# Nanobody mutations at the helical surface of a MarR family regulator

The target is a MarR family transcriptional regulator from Acidimicrobiia, possibly a single domain of it: MAEVDLTLAQYRVLVFVDGVDRPATEVARLLGVSPSTLTSVVDGLCGRDLVQRLSDPADGRRVVLSITDDGRARVARADAAVADRLSGLLARLGPERASAALDGLDLLNEAMDDYLREHFGGRR

The starting binder is a 119-residue nanobody (VHH): QVQLVESGGGLVQAGGTLKLSCAASGSISSAISMAWYRQAPGKQRELVASISGSGTTNYADSVKGRFTISKDNAENTLYLRMNSLKPEDTAVYYCKAQEIPSFRRYDYWGQGTQVTVSS

Modelled complex:
Amino acid sequence: MAEVDLTLAQYRVLVFVDGVDRPATEVARLLGVSPSTLTSVVDGLCGRDLVQRLSDPADGRRVVLSITDDGRARVARADAAVADRLSGLLARLGPERASAALDGLDLLNEAMDDYLREHFGGRR
Amino acid sequence: QVQLVESGGGLVQAGGTLKLSCAASGSISSAISMAWYRQAPGKQRELVASISGSGTTNYADSVKGRFTISKDNAENTLYLRMNSLKPEDTAVYYCKAQEIPSFRRYDYWGQGTQVTVSS
Repeated sequence: MAEVDLTLAQYRVLVFVDGVDRPATEVARLLGVSPSTLTSVVDGLCGRDLVQRLSDPADGRRVVLSITDDGRARVARADAAVADRLSGLLARLGPERASAALDGLDLLNEAMDDYLREHFGGRR
Repeated sequence: QVQLVESGGGLVQAGGTLKLSCAASGSISSAISMAWYRQAPGKQRELVASISGSGTTNYADSVKGRFTISKDNAENTLYLRMNSLKPEDTAVYYCKAQEIPSFRRYDYWGQGTQVTVSS
């Protein structure tokens, strides 16, 4: 994250809204932070033109978070940096243990998807 | 989503050389590994060579010293240079990429390109 100049919180916001515009209140819940903490994170992202605030079409008083083209490019750079670092770590394990570690990651993602489905009604 | 298209296969005499290419429809800089596999008739698909995102290579024993895997991130292309080809190398060769965007693993396969080595 440091080499792409993003905090972990900023990265997580970008990922949550990548491909899906989301109400700010939903993003705060997904991130597990207060509304004021989310506002600070989003202010930083907006100031860098990585996210924009839009009016909710169904309720103009609600704020919807939308990723920008620069935001998508920044996520792609972060993912590349993670892949590079992960490749190095996996190489230290050897092929069998690296495969097992990746299988474990798949299981954790499956559990996370199940959790989100139960608590947010099958969000996308 | 990445699409992979192999090319460069064909018919070659034993002892000959071929260079396979695998063009990706998107950036391969986020791939944690890329690889060539092959499948001969009646046999299981087997790993031929792999290259990690960090550049570490690995080769099947049957091809060590004869084949070279490489990638060009600027061109989004994976290569396999095959020297000293043998009839036993006859197979369909497949390109594979493995990515982990947002810590979610995705595997991508090409359609394959035929390599036939005549004696």

Residues are numbered sequentially along each chain, without an antibody numbering scheme. All structures and outcomes here are computed predictions, not laboratory measurements.

The site is mostly helical and combines hydrophobic residues with several aspartates. In the starting nanobody, Ser30 and Ile32 of CDR1 lie against target Ala80, Ala83 and Leu102. Ile100 and Phe103 of CDR3 cover target Val82, Leu86 and Leu105, while two CDR3 arginines, Arg104 and Arg105, form salt bridges. Each variant is made from, and compared with, the parent, meaning the best design up to that point.

## The middle of CDR3

Mutating nanobody phenylalanine 103 to tryptophan is predicted to diminish binding. Phe103 rests on target Val82 and Leu105, and its backbone hydrogen-bonds to target Asn109. The variant has no reliable pose, but the larger indole ring may fit poorly in the space that holds a phenyl ring. Phe103 is retained.

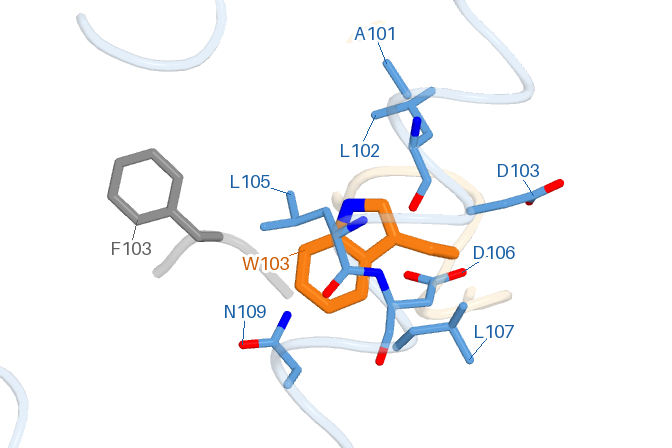
Phenylalanine 103 to tryptophan, overlaid on the parent's pose near target Leu105 and Asn109, with the old side chain gray, the new one orange and target residues blue. Only one of the repeated predictions is pictured each time, with dashes for its possible hydrogen bonds; the discussion ignores those that don't recur across predictions.

Serine 102 to proline in the nanobody is inferior by the score. Ser102 makes a backbone hydrogen bond to target Asp79, whereas the proline variant cannot be placed with confidence. Proline lacks an amide hydrogen and restricts backbone geometry, and either property could disrupt that bond. The parent stands.

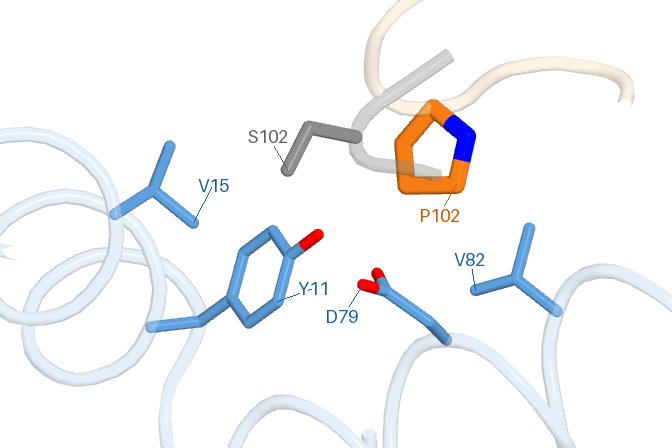
Serine 102 to proline, superimposed on the parent's pose beside target Asp79 and Val82.

Three CDR3 mutations together, isoleucine 100 to proline, serine 102 to tyrosine and phenylalanine 103 to methionine, are predicted to destabilize the complex. They alter the packing on target Val82, Leu86 and Leu105 along with the residue that bonds to target Asp79. No dependable pose results, and the loss cannot be assigned to one mutation. None is kept.

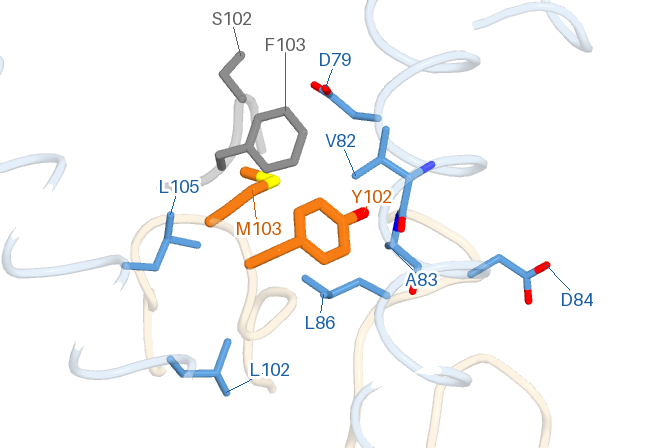
Serine 102 to tyrosine and phenylalanine 103 to methionine, set on the parent's pose near target Asp79, Val82 and Leu105.

Nanobody serine 102 to glutamine is predicted to boost binding. Gln102 preserves the backbone bond to target Asp79, adds a side-chain hydrogen bond to the same residue and packs against target Val15. Its length and amide group plausibly let it reach partners that serine cannot, without constraining the backbone as proline does. This variant becomes the parent.

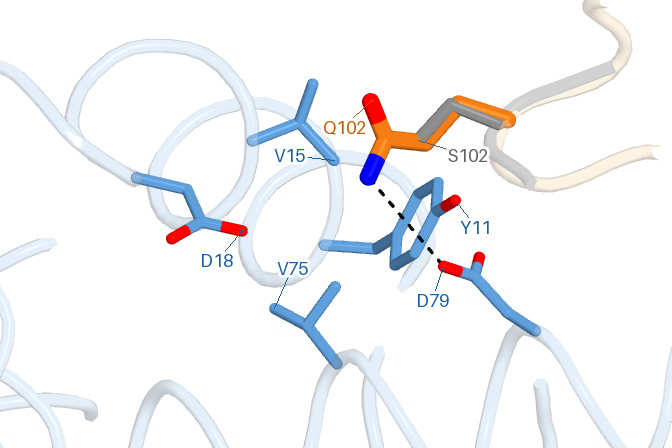
Serine 102 to glutamine, with target Tyr11, Val15, Asp18 and Asp79.

## CDR2 and the CDR3 arginines

The combination of glycine 53 to alanine, phenylalanine 103 to tyrosine and arginine 104 to serine is far inferior by the score. In the parent nanobody, Gly53 only grazes target Ser87, but Arg104 packs on target Asn109 and forms a salt bridge with target Asp113. Serine cannot supply that charge, and tyrosine adds a hydroxyl to a ring in hydrophobic surroundings. Either could matter, although the pose is too uncertain to tell. The variant is dropped.

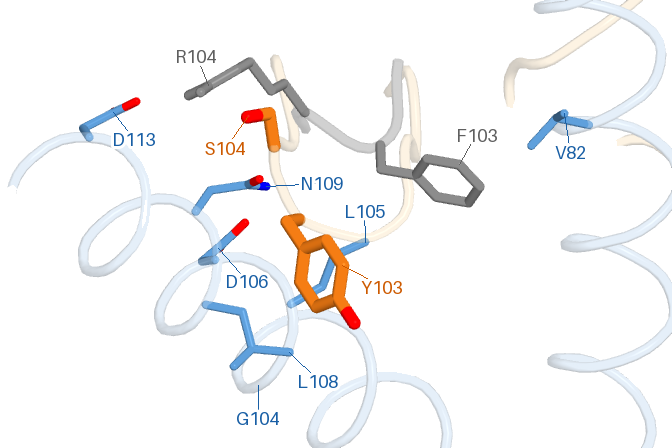
Phenylalanine 103 to tyrosine and arginine 104 to serine, overlaid on the parent's pose near target Val82, Asn109 and Asp113.

Changing nanobody glycine 53 to glutamate, serine 54 to asparagine and arginine 105 to glycine is predicted to diminish binding sharply. The two CDR2 residues make only marginal contact, whereas Arg105 lies on target Leu102 and pairs with target Asp103 and Asp106. The variant's placement is unresolved. Removing a positive charge while adding a negative one probably suits this acidic site poorly, and the parent is unchanged.

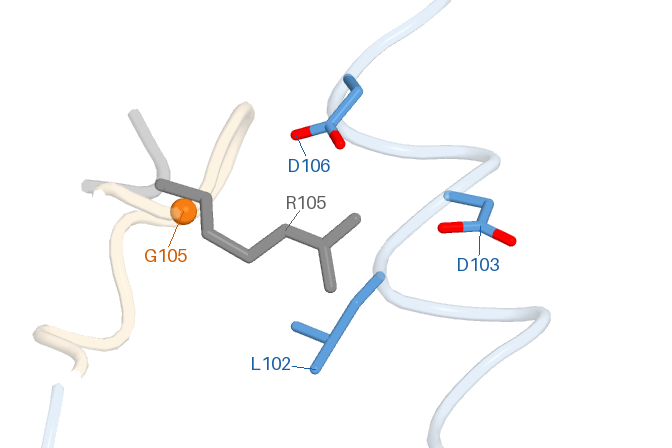
Arginine 105 to glycine, shown on the parent's pose with target Leu102, Asp103 and Asp106.

## CDR1 and its CDR3 neighbors

A nanobody carrying isoleucine 32 to phenylalanine, glutamine 102 to asparagine and arginine 104 to serine is predicted to destabilize the complex severely. It puts a bulky ring where Ile32 meets target Ala83 and Leu102, shortens the amide that reaches target Asp79, and removes the charge facing target Asp113. With no credible pose, these effects cannot be separated. All three mutations are discarded.

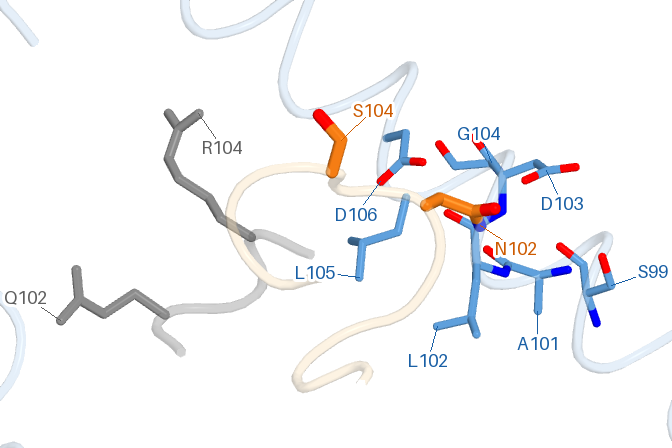
Glutamine 102 to asparagine and arginine 104 to serine, superimposed on the parent's pose, with target Leu102, Asp103, Leu105 and Asp106.

Pairing serine 30 to glycine with arginine 104 to serine is also greatly inferior by the score, and yields no trustworthy pose. Nanobody Ser30 has a small contact with target Ala80, and glycine may loosen CDR1. Loss of the Arg104 salt bridge is the likelier cause, since other heavily penalized variants share it, but it is not tested alone. The parent remains in place.

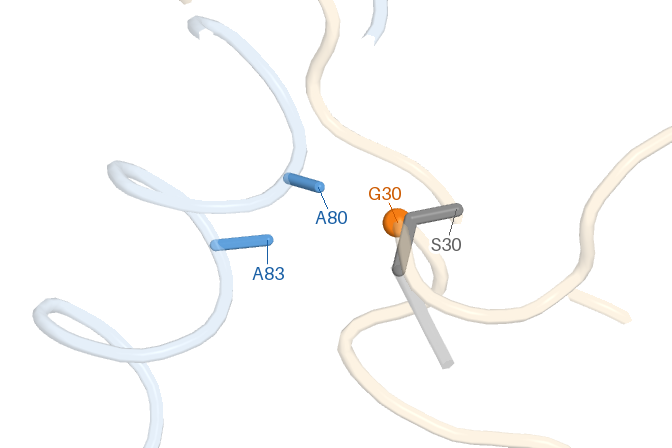
Serine 30 to glycine, next to target Ala80 and Ala83.

Nanobody isoleucine 32 to leucine leaves predicted binding essentially unchanged. Ile32 packs on target Ala83 and Leu102 and has a backbone hydrogen bond to target Ser87. Leu32 keeps the contact with target Leu102 and packs on target Leu86, Ser87 and Leu90, but loses the Ala83 contact and the hydrogen bond. The gains and losses appear to cancel, and the mutation is not adopted here.

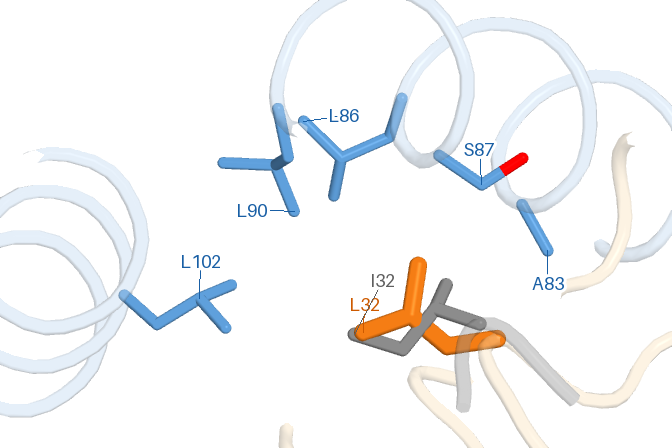
Isoleucine 32 to leucine, among target Ala83, Leu86, Ser87, Leu90 and Leu102.

Isoleucine 100 to leucine with proline 101 to lysine is predicted to stabilize the complex. Nanobody Leu100 stays on target Leu86 and exchanges target Leu105 for Ala83. Lys101 only brushes target Asp79, on which the proline packed, so a new salt bridge is not the explanation. Elsewhere in the nanobody, Gln102 gains a hydrogen bond to target Asp18, Phe103 reaches target Tyr11, and Ser30 shifts from target Ala80 to Asp79. This suggests that the loop settles into a better fit, though neither mutation can be credited alone. Both are carried forward.

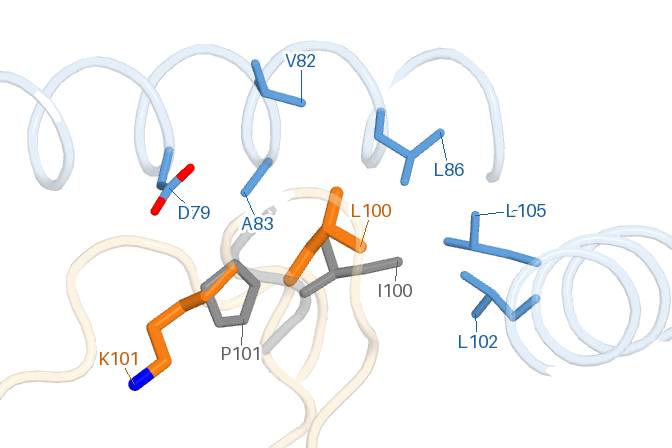
Isoleucine 100 to leucine and proline 101 to lysine, with target Asp79, Ala83, Leu86 and Leu105.

Mutating nanobody isoleucine 32 to valine and arginine 104 to tyrosine is predicted to weaken binding substantially. Valine offers less surface to target Ala83 and Leu102, and tyrosine, although large, has no positive charge for target Asp113. The new contacts cannot be modelled reliably, and the variant is set aside.

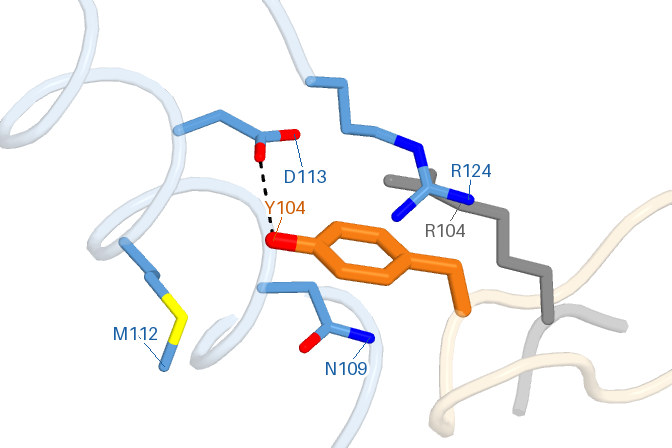
Arginine 104 to tyrosine, near target Asn109, Met112 and Asp113.

Leucine 100 to alanine, phenylalanine 103 to tyrosine and arginine 104 to tyrosine together give a nanobody that is much inferior by the score. Alanine probably leaves a gap over target Ala83 and Leu86, the ring facing target Tyr11 and Val82 becomes more polar, and the charge at position 104 is again absent. No firm pose distinguishes these possibilities. The parent is kept.

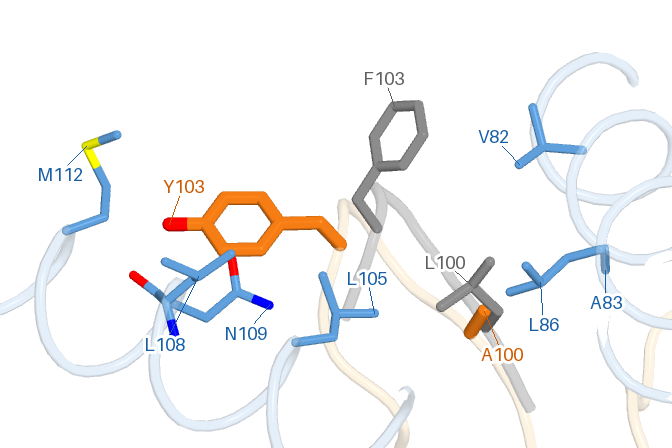
Leucine 100 to alanine and phenylalanine 103 to tyrosine, laid over the parent's pose near target Val82, Ala83 and Leu86.

With isoleucine 32 to valine, glutamine 98 to histidine and arginine 104 to histidine, the complex is predicted to be strongly destabilized. Nanobody Gln98 makes only glancing contact with target Leu102, so the other two positions have more to lose. Histidine is shorter than arginine and mostly neutral at physiological pH, making it an unlikely substitute opposite target Asp113. The pose is indeterminate, and the mutations are not retained.

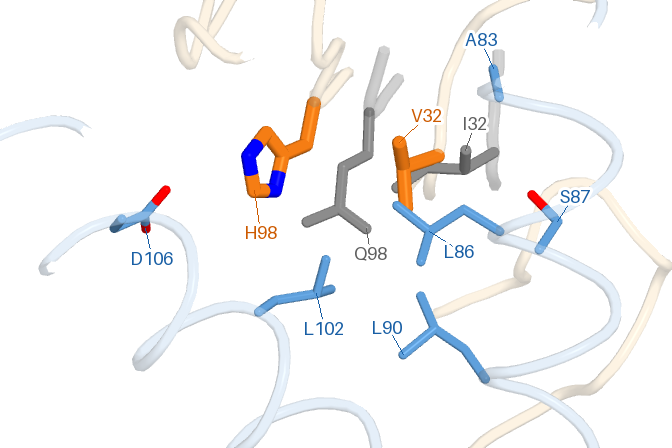
Isoleucine 32 to valine and glutamine 98 to histidine, with target Ala83, Leu86, Leu102 and Asp106.

## The CDR2 edge

Nanobody threonine 56 to isoleucine is about level with the parent by the score. Thr56 has no consistent target contact, whereas Ile56 packs on target Ala91, and nanobody Asn58 now meets target Pro95. These peripheral contacts seem to add little by themselves, and the parent is not replaced.

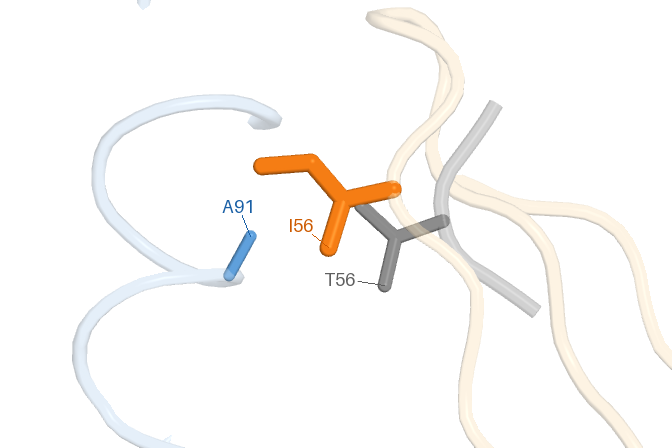
Threonine 56 to isoleucine, beside target Ala91.

Combining isoleucine 32 to leucine, glycine 53 to glutamine and threonine 56 to isoleucine is predicted to boost binding. Nanobody Leu32 keeps isoleucine's contacts with target Ala83 and Leu102, extends to target Leu86, Ser87 and Leu90, and makes a backbone hydrogen bond to Ser87. Gln53 forms another backbone bond to target Ser87, which glycine scarcely reached. Ile56 covers target Ala91, while nanobody Asn58 and framework Leu47 pack on target Pro95.

Leu32 and Ile56 are each neutral alone, the former in an earlier parent, so the gain may come from Gln53 or from the combination. All three mutations enter the new parent.

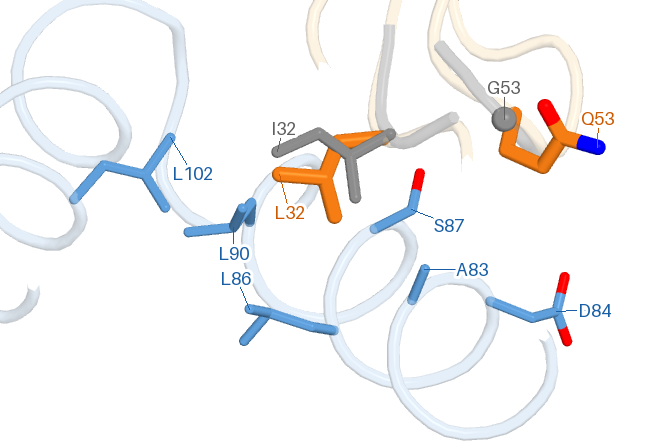
Isoleucine 32 to leucine and glycine 53 to glutamine, with target Ala83, Leu86, Ser87, Leu90 and Leu102.

## Packing and charge around CDR3

Reverting isoleucine 56 to threonine, along with leucine 100 to glycine and phenylalanine 103 to valine, is predicted to diminish binding greatly. The nanobody loses hydrophobic bulk opposite target Ala91, Ala83, Leu86, Tyr11 and Val82, and no convincing pose emerges. Because position 56 makes little difference on its own, the smaller CDR3 side chains are the more probable cause. The variant is rejected.

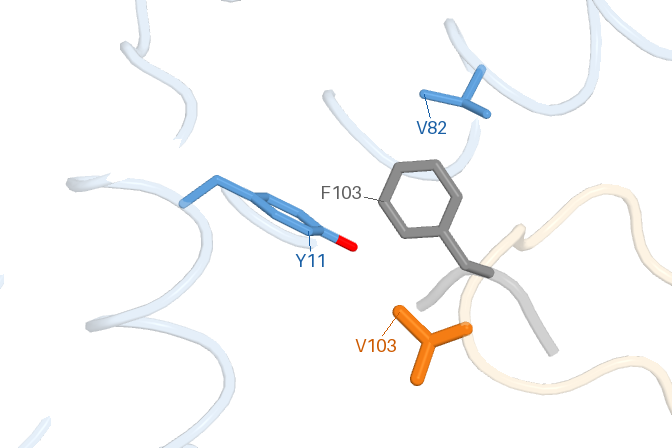
Phenylalanine 103 to valine, placed on the parent's pose with target Tyr11 and Val82.

Glutamine 102 to phenylalanine with arginine 105 to tyrosine is predicted to destabilize the complex markedly. Phenylalanine cannot reproduce the side-chain hydrogen bond from nanobody Gln102 to target Asp18, and tyrosine cannot form salt bridges with target Asp103 and Asp106. The pose is uncertain, but aromatic bulk appears to be a poor exchange for these polar interactions. Neither mutation is carried forward.

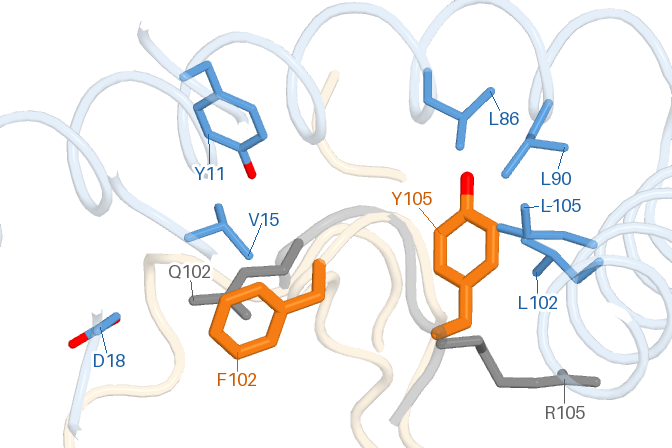
Glutamine 102 to phenylalanine and arginine 105 to tyrosine, overlaid on the parent's pose, with target Val15, Asp18 and Leu102.

## The resulting interface

The best design overall carries Leu32, Gln53, Ile56, Leu100, Lys101 and Gln102. It is far superior to the starting nanobody by the score, although its predicted interface is only moderately confident.

Its sequence is: QVQLVESGGGLVQAGGTLKLSCAASGSISSALSMAWYRQAPGKQRELVASISQSGITNYADSVKGRFTISKDNAENTLYLRMNSLKPEDTAVYYCKAQELKQFRRYDYWGQGTQVTVSS

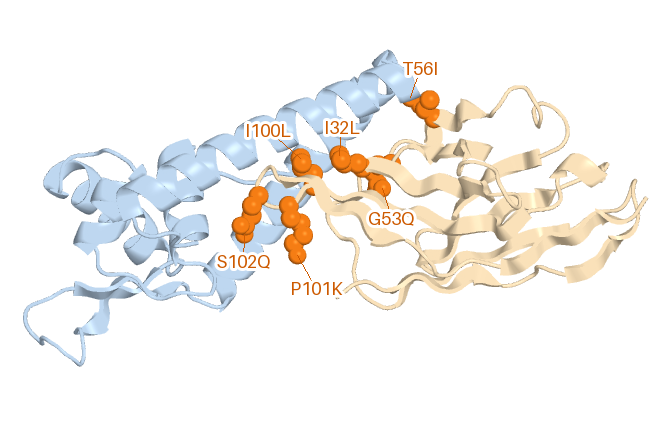
The whole final complex, with the target pale blue, the nanobody pale orange and the side chains that differ from the start as orange spheres.

The predictions favor a binder with a hydrophobic center bordered by polar and positive groups. Leucines at nanobody positions 32 and 100 cover the target patch of Ala83, Leu86, Leu90 and Leu102, and phenylalanine at 103 fits against target Tyr11 and Val82. Glutamine at 102 is favored beside target Val15, Asp18 and Asp79. Gln53 and Ile56 extend the interface across target Ser87 and Ala91, and Lys101 accompanies Leu100, but their support comes only from combinations.

The predictions also favor keeping nanobody Arg104 opposite target Asp113 and Arg105 opposite target Asp103 and Asp106. Every variant lacking either arginine fares far worse, although each has other mutations too. Tryptophan at 103 and proline at 102 are disfavored individually. On the weaker evidence of combined mutations, it also appears best to avoid small side chains at 100 and 103, aromatic ones at 102, and any loss of positive charge facing the target's aspartates.